Designing a minibinder against bacterial GDP-mannose pyrophosphatase

The target is a bacterial GDP-mannose pyrophosphatase, an enzyme that hydrolyzes the sugar nucleotide GDP-mannose. The site spans strands and neighboring helices, where hydrophobic side chains lie among several arginines.

Target sequence: MATINHKRTLHHGRVFEFTVENVHLDNDVTIDLEIIRHPGASAVVPITEEGAVILIKQYRHAVANYIWEIPAGTFDGKEDPLACARRELIEETGFAARRWQRLGAVTPVPGYSDERIHLFMARDLTPAKQRLDHDEILQVHTIAFDQVMEMIFDGQIEDAKTIAGILLAMKRRDS

The starting design, a helical minibinder of 71 residues: SASYADEEFDAEMARSLLNMLRHLIEEPDGDPAEIEEIFEELEEYAEEYPGAEVDEALRQARALYEEWRAR

Backbone model:
Amino acid sequence: MATINHKRTLHHGRVFEFTVENVHLDNDVTIDLEIIRHPGASAVVPITEEGAVILIKQYRHAVANYIWEIPAGTFDGKEDPLACARRELIEETGFAARRWQRLGAVTPVPGYSDERIHLFMARDLTPAKQRLDHDEILQVHTIAFDQVMEMIFDGQIEDAKTIAGILLAMKRRDS
Amino acid sequence: SASYADEEFDAEMARSLLNMLRHLIEEPDGDPAEIEEIFEELEEYAEEYPGAEVDEALRQARALYEEWRAR
Repeated sequence: MATINHKRTLHHGRVFEFTVENVHLDNDVTIDLEIIRHPGASAVVPITEEGAVILIKQYRHAVANYIWEIPAGTFDGKEDPLACARRELIEETGFAARRWQRLGAVTPVPGYSDERIHLFMARDLTPAKQRLDHDEILQVHTIAFDQVMEMIFDGQIEDAKTIAGILLAMKRRDS
Repeated sequence: SASYADEEFDAEMARSLLNMLRHLIEEPDGDPAEIEEIFEELEEYAEEYPGAEVDEALRQARALYEEWRAR
């Protein structure tokens, strides 16, 4: 396992910290690594009674476009991943859910970030009050599950956590 | 295998529900309706997804819930 000799924060952002970390690796290499230290996140695959998926189409400045995503958000402080998932589902889509299952977790960019996204499936959806942050731009869509799979296979859905979540949810539907 | 992963995920879900319940009970302004809902949710989860760690989480939740109701 590597050891951190020292760490320097280059930028303290609203969500994450950008650091340079001098590390000693188990192969005796010492190197500076540029790292994004992230608090963690949760994402939700919401399934309607009819078996459709609720997706959002969200504007992402980093890619200068709207992309298809499952609802997701960063932890508020030391928030439990399930509590975060429940909160973000309501805030982004205006639906609450009464049945939850954990699907696992993903590390979306381990090459330069410790971000971990905890994945959940949510069912028994009920209306609630959407409450978007002022900087969130998104549209909520209800899409048949088989159509979502087609969108993944034909490349309309590119977001990694969304692809992983939908595929994991497909396996869990059968239990 | 899928059975080991499922059991770990079920244990993590049960622990999350227990932690949320504990937090609500320990808060001075914890919403009683929310406490009832989280406890009921853990009971339903344990019925659907039984297991040693899930059952233990439910036992702990019951103890917390009963103490809270006696207040």

At the start, the binder's first helix lies across target residues including L82 and R102, while its second helix reaches the target's R86 and R99. Each design adds one mutation to the running best binder. All structures and effects here come from a structural model, so they are plausible predictions that no experiment has checked.

What happens with E67A, which removes a third-helix glutamate that has no lasting contact with the target?

Prediction: The mutation is neutral. Alanine makes no lasting contact either, and the starting design remains the running best.

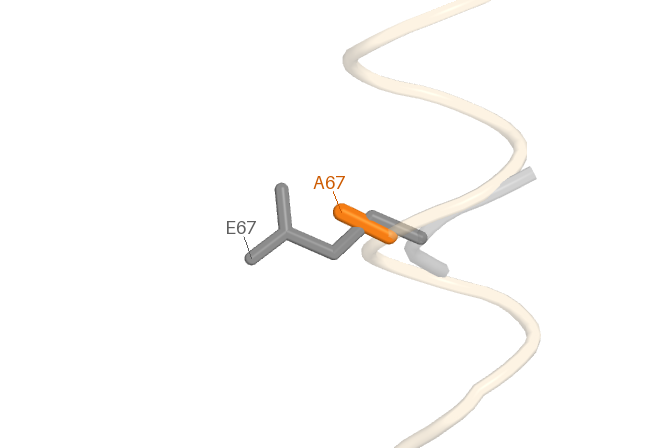
E67A, with the old side chain gray and the new one orange; target residues, blue in close-ups, are too distant to appear here. Throughout, dashed lines are the polar contacts of just the one model drawn; a bond that most other predictions lack is treated as absent in the text.

In the first helix, L17 rests against the target's L82. What does L17Y do?

Prediction: Predicted affinity is much higher, and this design becomes the running best. Y17 keeps the L82 contact, while the binder's E37 gains a salt bridge to target R86 and its E41 settles against target R98. The larger ring may fill the interface better and help position the second helix.

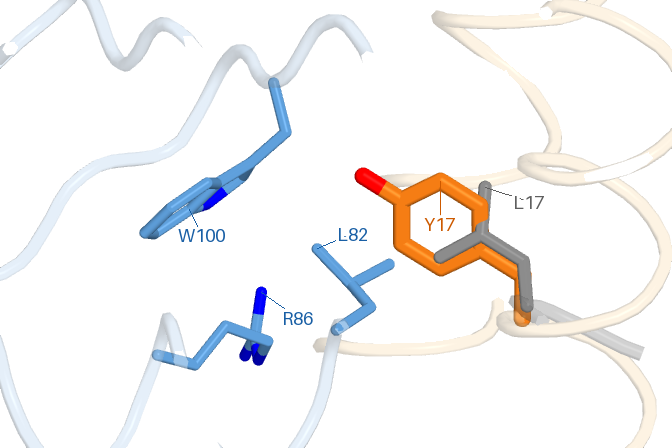
L17Y beside target residues L82, R86 and W100.

What if Y17E puts a carboxylate in place of that ring against the target's L82?

Prediction: The design is expected to bind far more weakly, and the model cannot place it reliably. A charge is probably costly beside a hydrophobic leucine, even with target R86 nearby. Y17 stays.

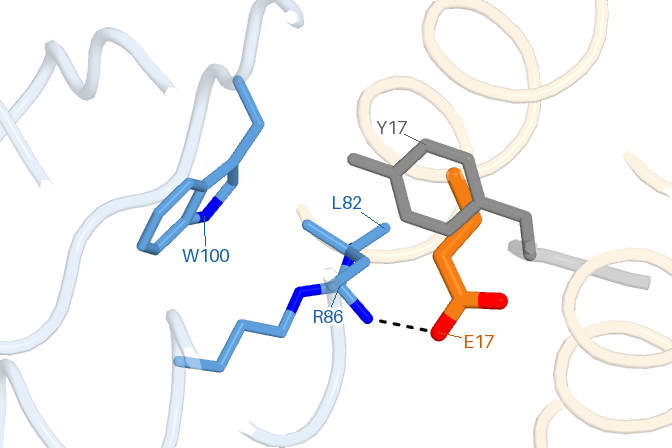
Y17E with the target's L82, R86 and W100.

The second helix's E48 forms a salt bridge with target R99. How does the shorter acid of E48D fare?

Prediction: Computed affinity is essentially unchanged, so E48 is retained. Aspartate makes the same bridge, suggesting that the flexible arginine accommodates either length.

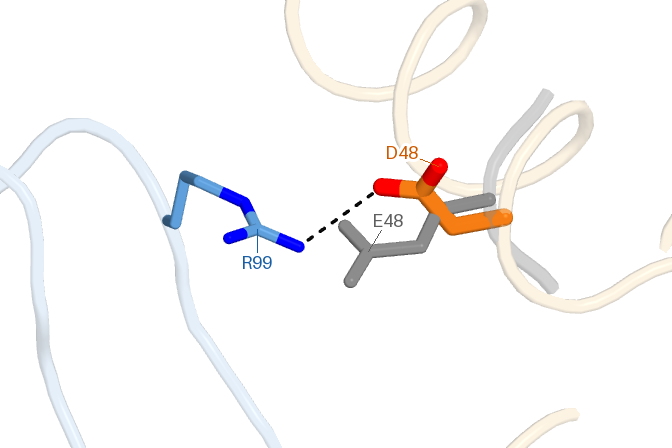
E48D next to target R99.

S16, in the first helix, hydrogen-bonds to the target's D80 and sits against its L82. What follows from S16M?

Prediction: The mutation is strongly deleterious, leaving no convincing bound arrangement, and is dropped. Methionine lacks serine's hydroxyl and is probably too bulky here.

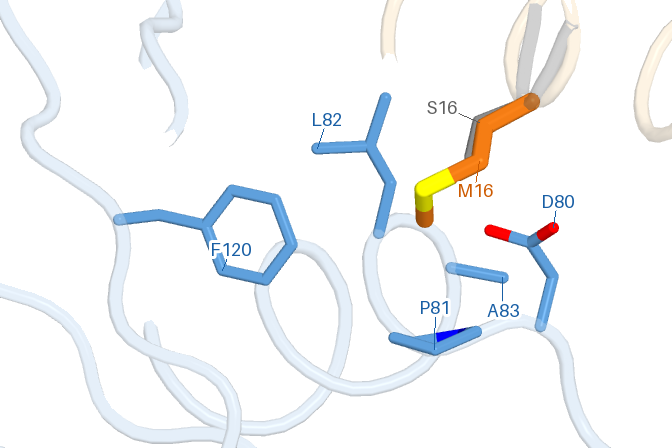
S16M laid onto the earlier design's pose, near target D80, P81, L82, A83 and F120.

Y45, in the second helix, only grazes the target's W100. What comes of removing its hydroxyl with Y45F?

Prediction: Predicted affinity is lower, so tyrosine stays. F45 still brushes W100, and the binder's D10 even gains a salt bridge to target R172. These contacts do not explain the loss.

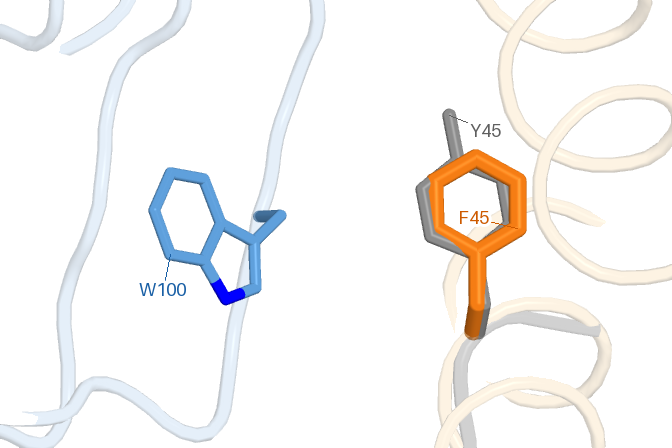
Y45F alongside target W100.

Back in the first helix, how does Y17V, a small branched replacement for the ring touching target L82, affect the design?

Prediction: Modelled binding is much weaker, with no dependable placement on the target, and Y17 is kept. Valine may be too short to fill the space, and it also suits helices poorly.

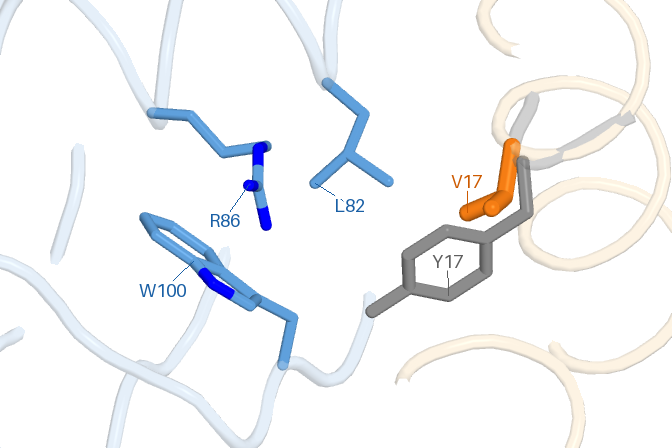
Y17V superimposed on the earlier pose, with target L82, R86 and W100.

E41, in the second helix, forms a salt bridge with target R86 and leans on target R98. What does shortening it with E41D do?

Prediction: The change is highly deleterious and is discarded, with the binder's position becoming uncertain. Since the charge is the same, glutamate's reach probably matters, although aspartate's lower helix propensity could contribute.

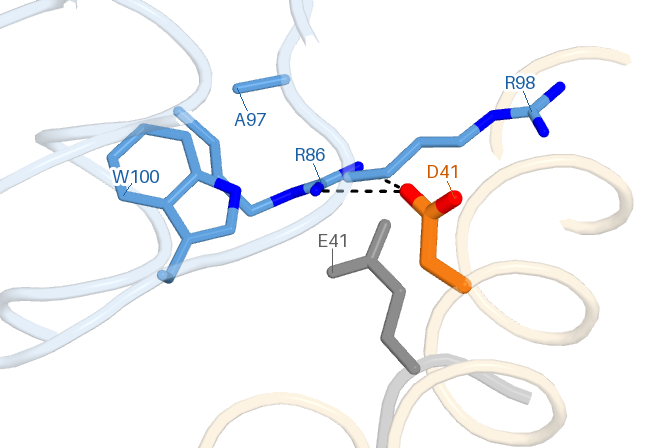
E41D among target residues R86, A97, R98 and W100.

The first helix's M20 touches the target's L82, A83 and R86. What is the effect of M20I?

Prediction: This design is predicted to bind more tightly and becomes the running best, carrying L17Y with it. I20 contacts L82 and A83 but no longer R86, and the binder's N19 gains a hydrogen bond to target D80. The more compact, less flexible isoleucine may seat the helix more snugly.

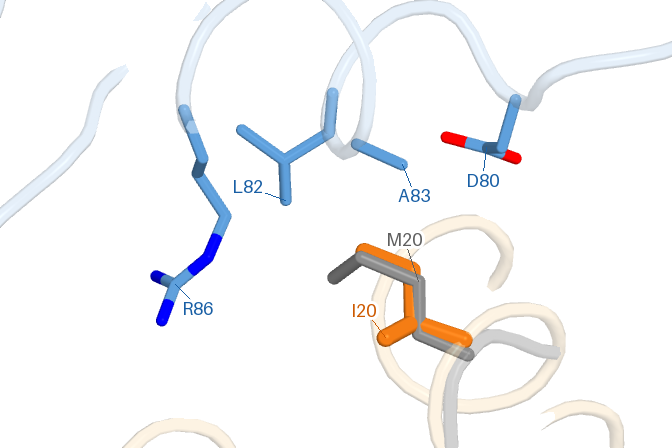
M20I facing target D80, L82, A83 and R86.

What if I20A trims that side chain, which lies against target L82 and A83, to a methyl group?

Prediction: Predicted affinity is far lower, and no well-defined complex emerges. Alanine likely leaves bare a hydrophobic patch that methionine and isoleucine both cover. I20 stays.

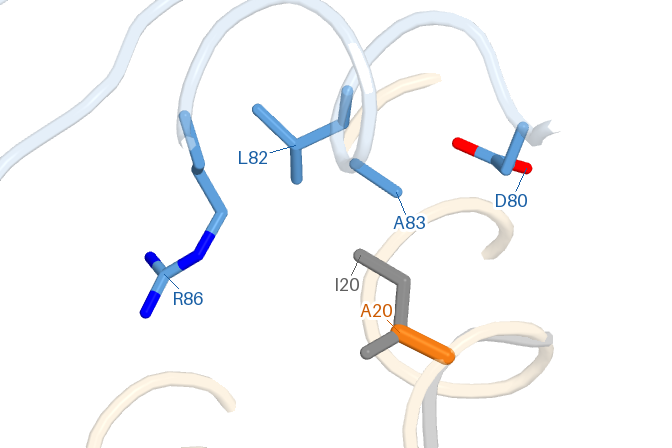
I20A overlaid on the earlier pose, with target D80, L82, A83 and R86.

In the running best, the second helix's E44 forms a salt bridge with target R98. How does E44Y fare?

Prediction: The effect is neutral, and the mutation is not adopted. Y44 only skims target R99, and the binder's E40 also loses its bridge to R98. These bridges seem to add little, perhaps because water competes for the charges.

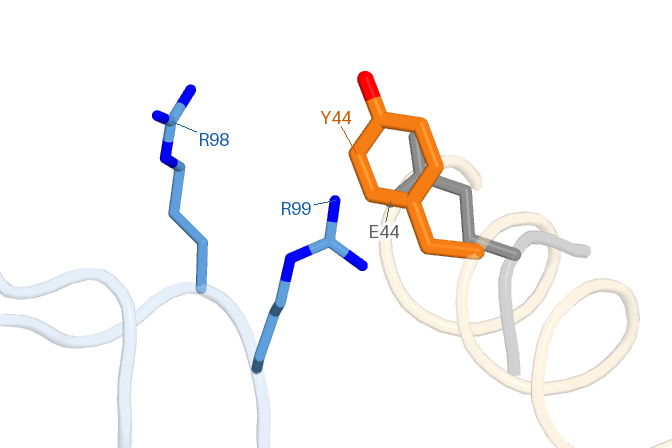
E44Y near target R98 and R99.

What happens when S16D replaces the first-helix serine that contacts target D80 and L82 with an acid?

Prediction: The design is predicted to bind far more weakly and has no trustworthy pose, so serine remains. Aspartate probably repels D80. Together with S16M, this suggests a need for a small hydrogen-bond donor.

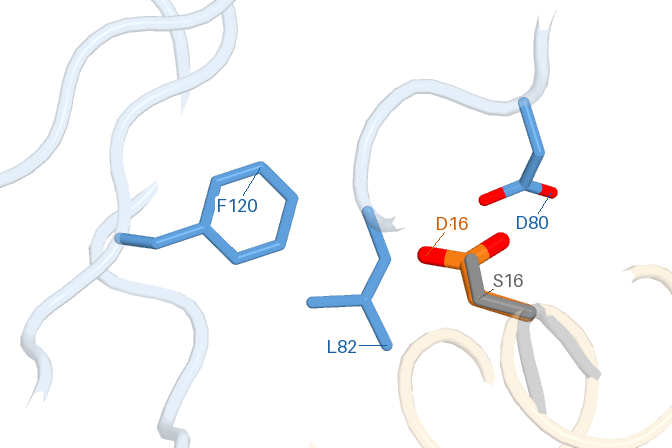
S16D placed on the earlier pose, beside target D80, L82 and F120.

E47 sits in the second helix without a persistent target contact. What does reversing its charge with E47R do?

Prediction: Modelled affinity holds about level, and the running best is unchanged. Arginine finds no steady partner either, which likely explains the tolerance.

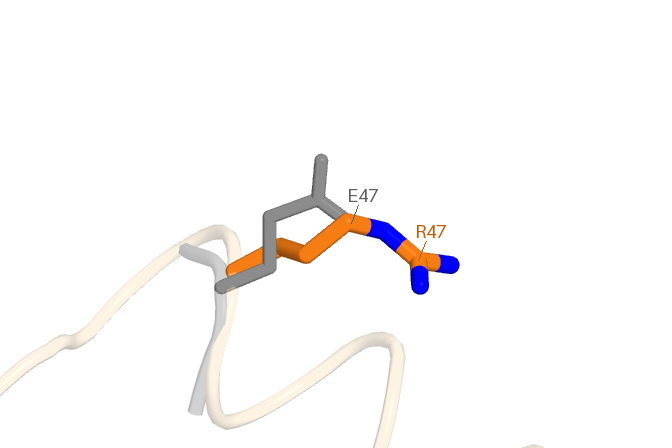
E47R, with no target residue close enough to draw.

How does the design respond to Y17W, which enlarges the first-helix ring resting on target L82?

Prediction: The mutation is severely deleterious and is rejected, as the model no longer settles on a bound position. Tryptophan may be too wide, or tyrosine's hydroxyl may matter in a way the contacts do not reveal.

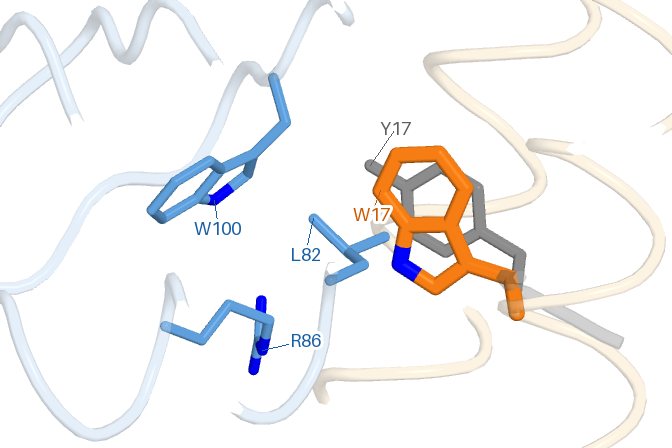
Y17W shown with target L82, R86 and W100.

D6, early in the first helix, now makes only glancing contact with target R172. What comes of D6Q?

Prediction: Predicted affinity is about the same, so D6 is kept. Glutamine hydrogen-bonds to R172, suggesting that this edge of the interface does not need a negative charge.

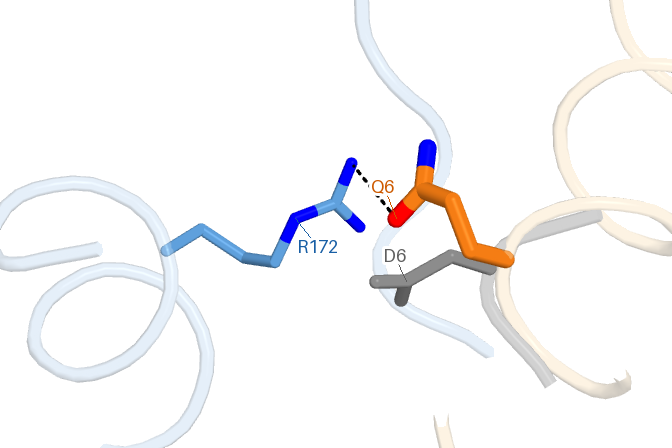
D6Q beside target R172.

The best design overall combines L17Y and M20I. It is predicted to bind far more tightly than the start, and its interface is modelled with confidence.

Final sequence: SASYADEEFDAEMARSYLNILRHLIEEPDGDPAEIEEIFEELEEYAEEYPGAEVDEALRQARALYEEWRAR

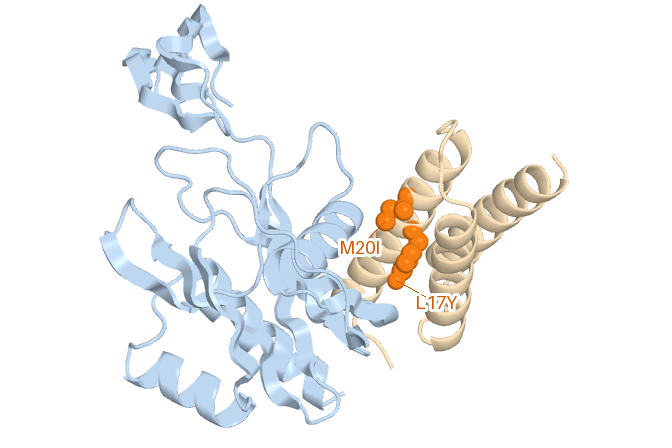
The final complex, with the target pale blue, the binder pale orange and the side chains changed by L17Y and M20I as orange spheres.

The predictions favor a binder whose first helix fits closely around the target's L82. Binder position 17 does best with tyrosine, well ahead of leucine, glutamate, valine and tryptophan. Position 20 favors a substantial hydrophobic side chain, with isoleucine ahead of methionine, and position 16 favors a small serine that can hydrogen-bond to target D80. The binder's F9, E12, M13 and Y49 cover the strand around target Q101 and R102, though no mutation tests their importance.

On the second helix, the predictions favor a full-length glutamate at 41, reaching target R86 and R98, and tyrosine over phenylalanine at 45. Binder positions 6, 44, 47, 48 and 67 tolerate the substitutions tried. The changes to avoid most are bulk or negative charge at 16, an acidic, undersized or oversized residue at 17, and a side chain cut down to alanine at 20 or aspartate at 41.